User: The target is a SET domain-containing protein-lysine N-methyltransferase: MIKTFVKKSHIHNFGIFAGQDIPVGTRIIEYTGELIDKKEEARREKQNEKIGITYIFDVNDRYSIDAAIGGNNSKYINHSCDPNCDAERFKNRVFLYSNKFIPKGNELTVDYAFDSKEPLEVCHCGSPKCRGFINEI

My starting nanobody, numbered sequentially along the chain, is: QVQLQESGGGLVQAGGSLRLSCAASGSDIRIASMGWYRQAPGKEREFVAAITRRGNIEYADSVKGRFTISRDNAKNTVYLQMNSLKPEDTAVYYCAVNDVESDGEKYWGQGTQVTVSS

Expert: All structures and binding effects here are predicted from computer models, not measured.

User: In my binder's CDR3, Asn98 grazes the target's Gly25 and Tyr97. Would ordering N98K give me a better binder?

Expert: No, a worse one is predicted. The variant has no reliable docking position, perhaps because a long, positive lysine is unwelcome near the target's Arg27.

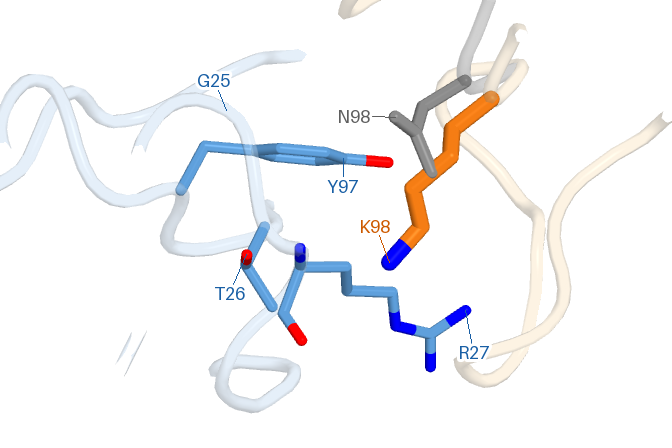
N98K near Gly25, Arg27 and Tyr97, with the old side chain gray, the new one orange and target residues blue. Throughout, dashed lines are the polar contacts of just the one model drawn; the description keeps to bonds found in a majority of the models.

User: Ser33 in CDR1 rests against the target's Gly25 and hydrogen-bonds to its backbone. Classify the effect of S33R on binding.

Expert: Decreased, by prediction. No dependable complex emerges, probably because arginine is too large for a spot so close to the target's backbone.

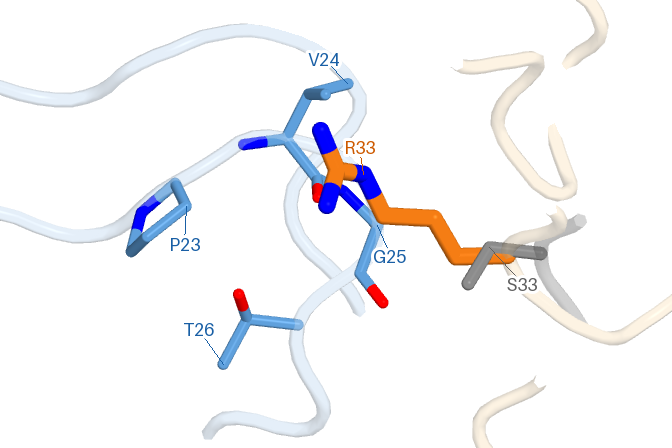
S33R near Val24 and Gly25, with the variant laid onto the earlier pose.

User: Asp28 in CDR1 forms a salt bridge with the target's Lys91. Does D28L make a better or a worse binder?

Expert: A worse binder is expected, and its placement is uncertain. Leucine cannot pair with a charge, so losing the bridge is the likely cause. The starting design remains the baseline.

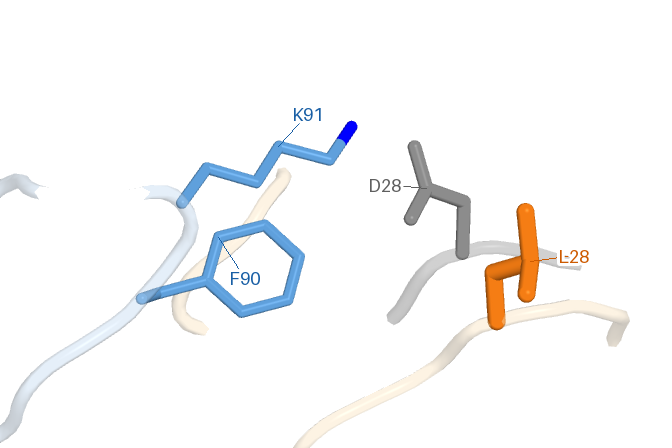
D28L near Phe90 and Lys91.

User: Glu101 in CDR3 forms salt bridges with the target's Lys91 and Arg93, touches Phe90 and Lys91, and makes a backbone hydrogen bond to Arg27. Would E101Q hurt binding?

Expert: No, it is predicted to help. Gln101 keeps only the Phe90 contact, but the binder's Val100 gains contacts with Phe90 and Tyr97, and its Phe47 meets Val24. A neutral side chain may let the loop settle against the aromatic rings, outweighing the lost bridges. This becomes the baseline.

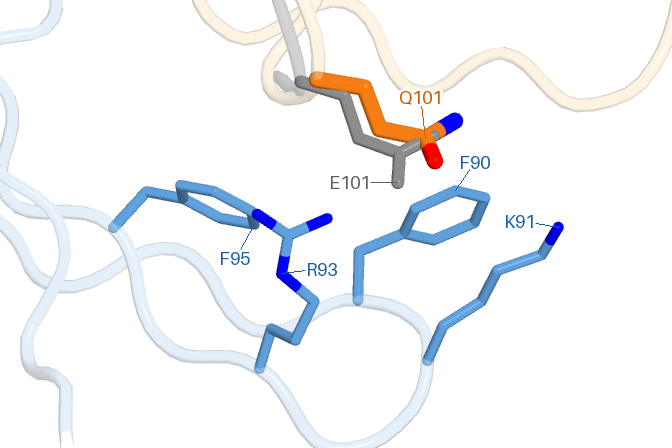
E101Q near Phe90, Lys91, Arg93 and Phe95.

User: Arg30 in CDR1 now pairs with the target's Glu88, hydrogen-bonds to Arg89's backbone and touches Phe90. Is R30W enhancing, neutral or detrimental for affinity?

Expert: Enhancing, in the model. Trp30 hydrogen-bonds to Glu88 and lies against Phe90. Its indole plausibly suits both, offering an NH to the acid and a broad face to the ring. The binder's Glu58 also trades a hydrogen bond to Phe101's backbone for one to Val24's, while the Phe47 contact disappears. R30W joins the baseline.

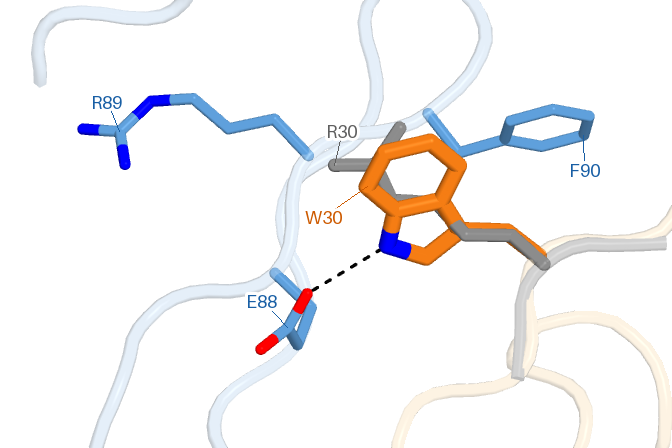
R30W near Glu88, Arg89 and Phe90.

User: Asp28 touches the target's Lys91 and still forms its salt bridge. Would ordering D28S improve my binder?

Expert: No, the prediction is a worse binder. Serine only skims Phe90 and Lys91. With both greasy and polar replacements falling short, the negative charge appears to be what counts.

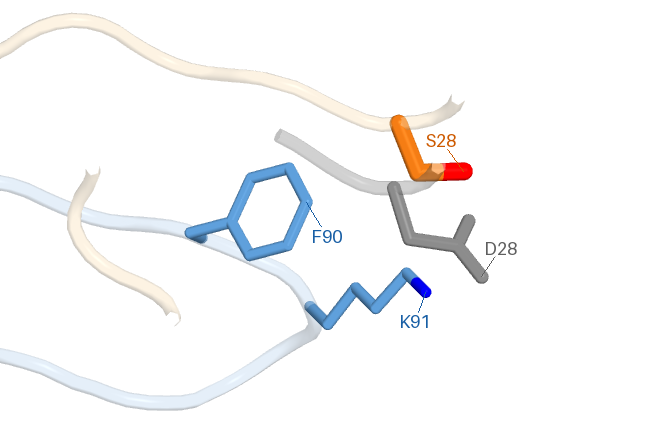
D28S near Phe90 and Lys91.

User: Asn56 in CDR2 sits against the target's Asn99. Does N56T increase binding, decrease it or leave it unchanged?

Expert: Predicted binding decreases. Threonine still meets Asn99, but the binder's Ser33 and Glu58 lose their hydrogen bonds to the backbone of Gly25 and Val24. The branched side chain may shift the fit in a way that new contacts with Val24 and Asp86 don't offset.

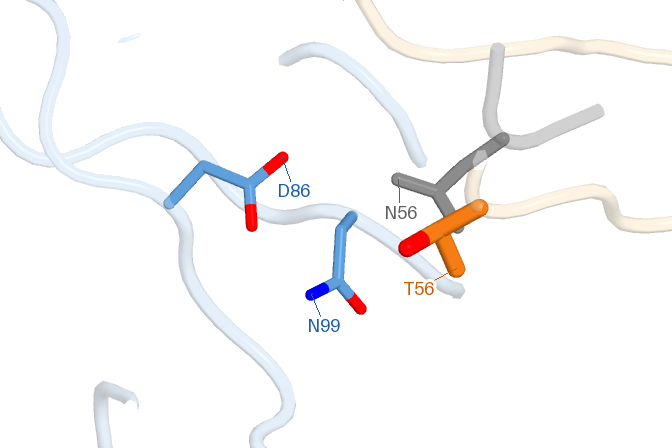
N56T near Asp86 and Asn99.

User: Arg54 in CDR2 touches the target's Asp86 but lies near the like-charged Arg89. Is the binder better or worse with R54I?

Expert: Worse, according to the prediction. Isoleucine keeps the Asp86 contact and removes the charge conflict, while the binder's Glu58 shifts its hydrogen bond from Val24 to Phe101. Branching next to the backbone may suit this loop poorly.

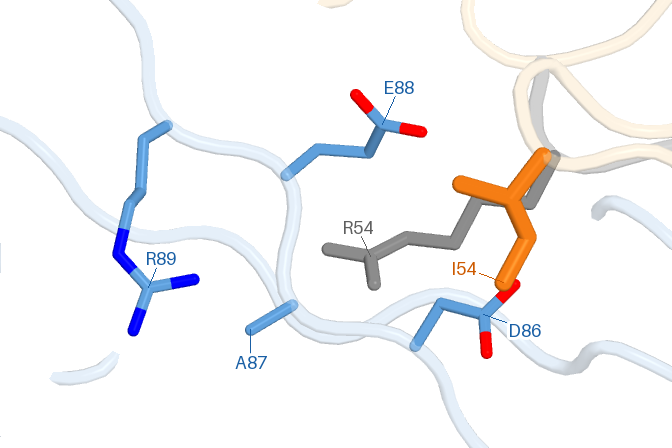
R54I near Asp86 and Arg89.

User: Arg53, also in CDR2, leans on the target's Glu88. Would R53N hurt binding?

Expert: Yes, it's predicted to hurt, even though Asn53 hydrogen-bonds to Glu88 and the binder's Arg54 gains a salt bridge there. Arginine's reach and positive charge may fit this acidic patch better.

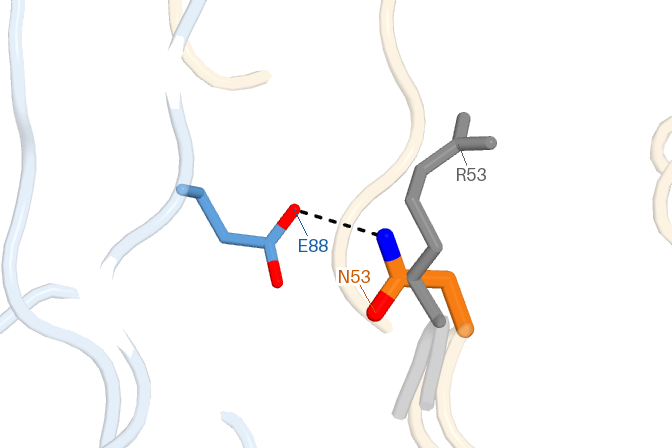
R53N near Glu88.

User: For that same arginine against Glu88, how would you classify the effect of R53Y on affinity?

Expert: Strongly detrimental, by prediction. The variant finds no trustworthy binding position. Tyrosine also gives up the charge, and its rigid ring is probably harder to accommodate.

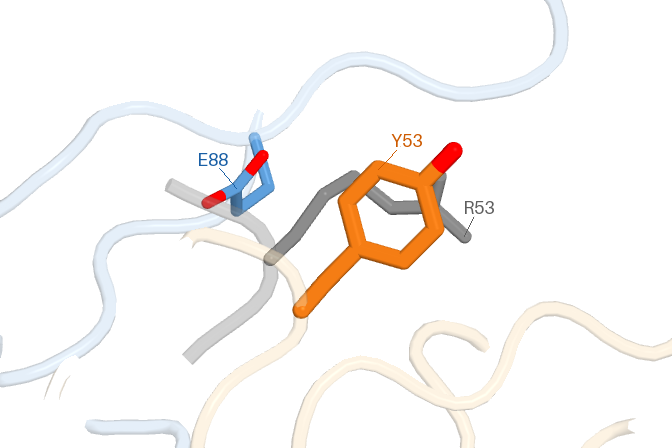
R53Y near Glu88.

User: Back at Arg54, beside the target's Asp86 and Arg89, would ordering R54L get me a better binder?

Expert: No, an equivalent one is expected, so Arg54 stays. Leucine touches Asp86, and the binder's Glu58 gains the Phe101 bond without losing the Val24 one. Since leucine is tolerated where isoleucine isn't, shape seems to matter more than charge.

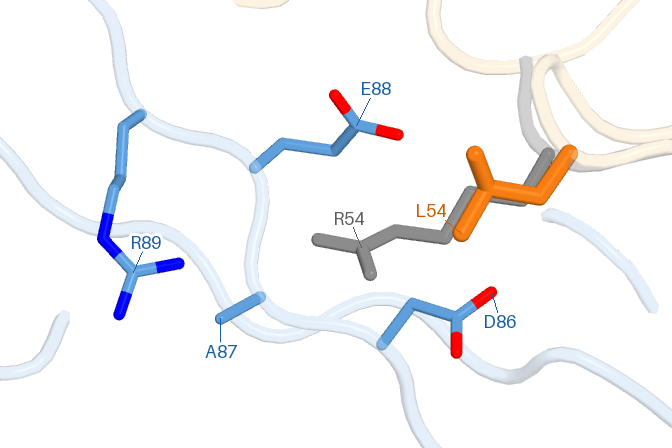
R54L near Asp86 and Arg89.

User: Asn98 now rests against the target's Tyr97. Classify the effect of N98D on binding.

Expert: Increased, in the prediction. Asp98 keeps that contact and adds a hydrogen bond to Tyr97. A carboxylate is a good acceptor and may also suit the target's nearby Arg27, consistent with lysine's poor showing here. N98D enters the baseline.

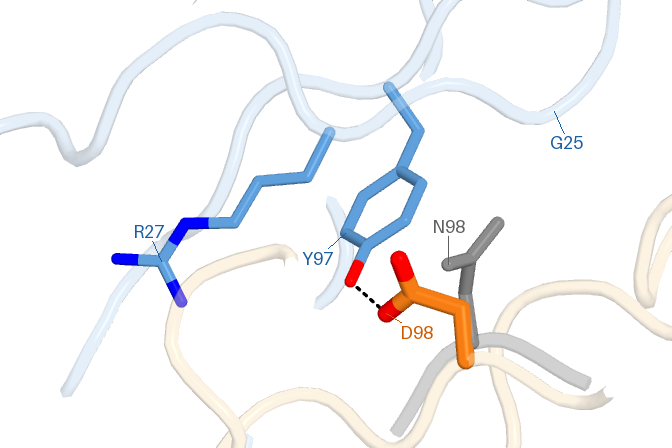
N98D near Gly25, Arg27 and Tyr97.

User: Ile57 in CDR2 only brushes the target's Val24. Does I57L make the binder better or worse?

Expert: Neither; predicted binding stays comparable. Leucine is just as peripheral, which probably explains the indifference. The baseline keeps Ile57.

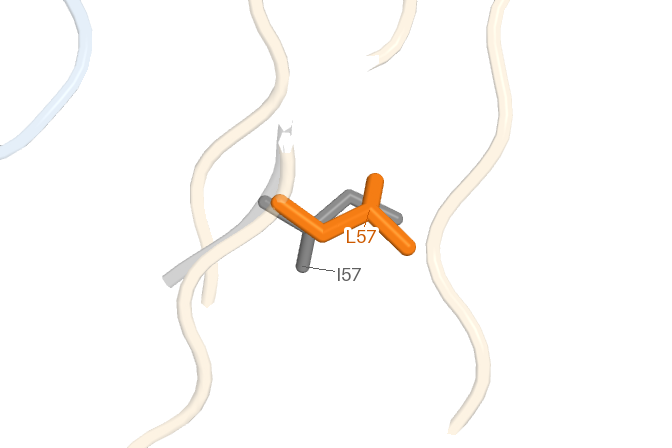
I57L, with no target residue close enough to draw.

User: Thr52 in CDR2 lightly contacts the target's Val24, Gly25, Ser98 and Asn99. Would T52Q hurt binding?

Expert: No, the model suggests no real effect. Gln52 reaches Asn99, and the binder gains hydrogen bonds from Lys106 to Gly25 and Glu58 to Phe101. Its Ser33 and Glu58 lose their bonds to Gly25 and Val24, so the changes may cancel. Thr52 stays.

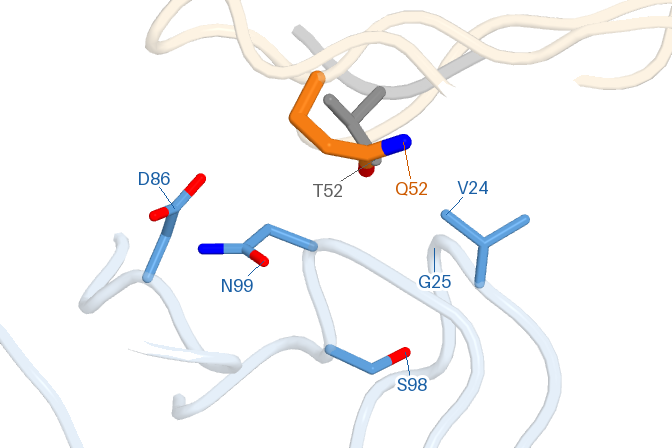
T52Q near Val24, Gly25, Asp86, Ser98 and Asn99.

User: At that same lightly engaged threonine, is T52S enhancing, neutral or detrimental?

Expert: Highly detrimental to predicted affinity. Ser52 hydrogen-bonds to the target's Asp86, but the same bonds to Gly25 and Val24 disappear. Serine may fill too little space to compensate as glutamine does, though the contacts don't explain so large a drop.

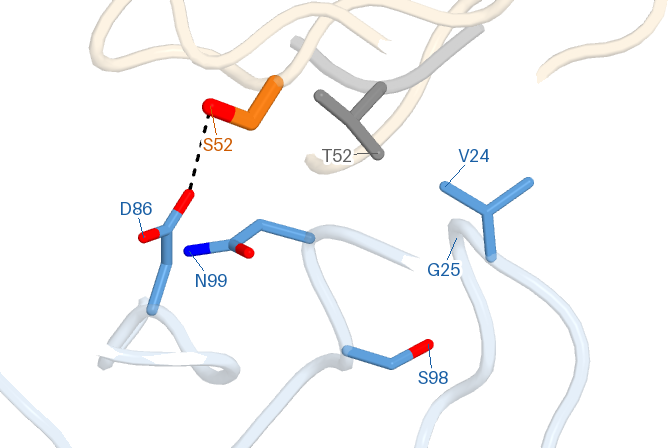
T52S near Val24, Gly25, Asp86, Ser98 and Asn99.

User: Gly104 in CDR3 sits at the edge of the target's Arg27. Would ordering G104T give me a better binder?

Expert: No, a far worse one is predicted. Threonine makes no lasting target contact. The binder's Asp103 loses its salt bridge to Arg27, which instead engages the binder's Asp98, Asp99 and Ser102. That rearrangement suggests the loop needs glycine's backbone freedom.

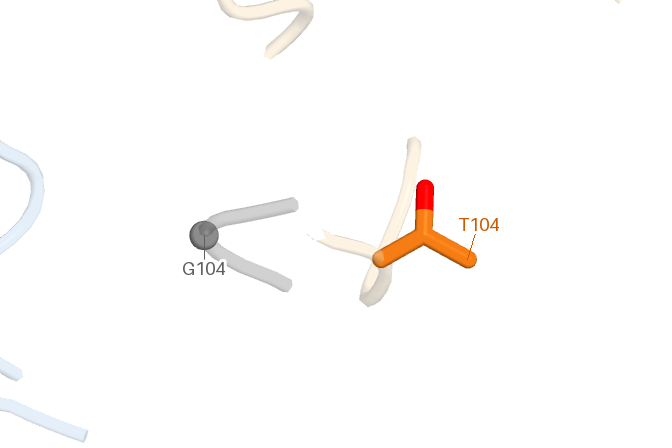
G104T, with the old binder laid onto the new pose and no target residue close enough to draw.

User: Ser33 still touches the target's Gly25 and hydrogen-bonds to its backbone. Is binding increased, decreased or unchanged with S33A?

Expert: Essentially unchanged in the model, so Ser33 stays. Alanine loses the hydrogen bond but remains against Gly25. Taken with the arginine variant, this suggests small size matters more than the hydroxyl.

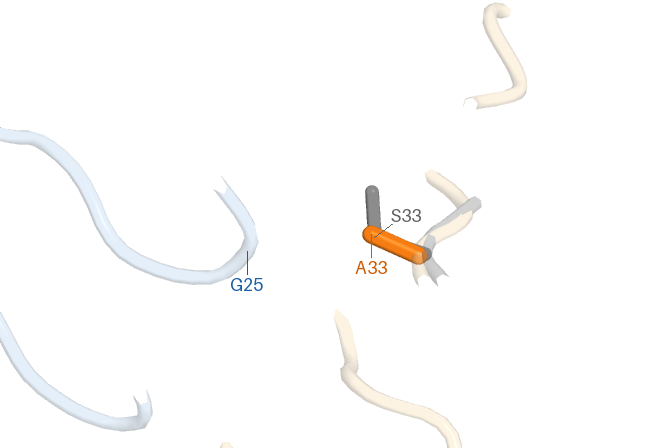
S33A near Gly25.

User: Which design is best overall?

Expert: The one combining R30W, N98D and E101Q. It is predicted to bind far better than the starting nanobody, with moderate confidence in the modelled interface.

Its sequence is: QVQLQESGGGLVQAGGSLRLSCAASGSDIWIASMGWYRQAPGKEREFVAAITRRGNIEYADSVKGRFTISRDNAKNTVYLQMNSLKPEDTAVYYCAVDDVQSDGEKYWGQGTQVTVSS

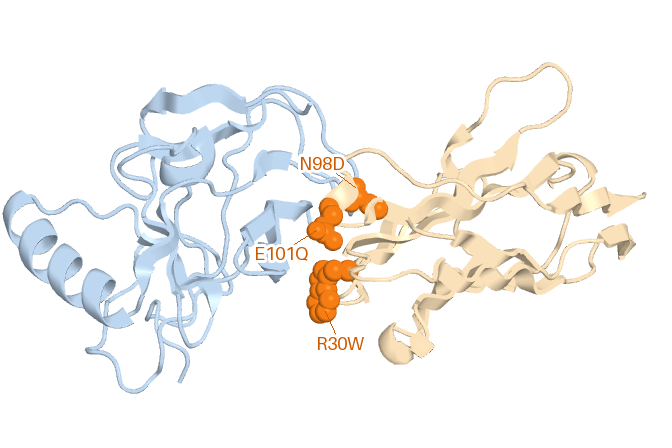
The final complex, with the target pale blue, the binder pale orange and the mutated side chains as orange spheres.

User: What does this target want from a binder?

Expert: The predictions favor close contact with the target's aromatic Phe90, Phe95 and Tyr97, supported by well-placed polar groups. On the binder, that means Trp30 against Phe90 and Glu88, hydrophobic Val100 among the rings, neutral Gln101 beside Phe90, and Asp98 bonding to Tyr97. Around them, Asp28 pairs with the target's Lys91, Asp103 pairs with Arg27, and Glu58 holds Val24's backbone.

They also favor a small residue at binder position 33, arginine at 53, asparagine at 56 and glycine at 104. Position 52 accepts threonine or glutamine, 54 arginine or leucine, and 57 isoleucine or leucine.

The models argue against removing the charge at 28 or 53, adding bulk at 33, and placing serine at 52, isoleucine at 54, lysine at 98 or threonine at 56 or 104. An extra hydrogen bond or salt bridge does not guarantee better predicted binding, since the fit of the surrounding loop seems to matter as much.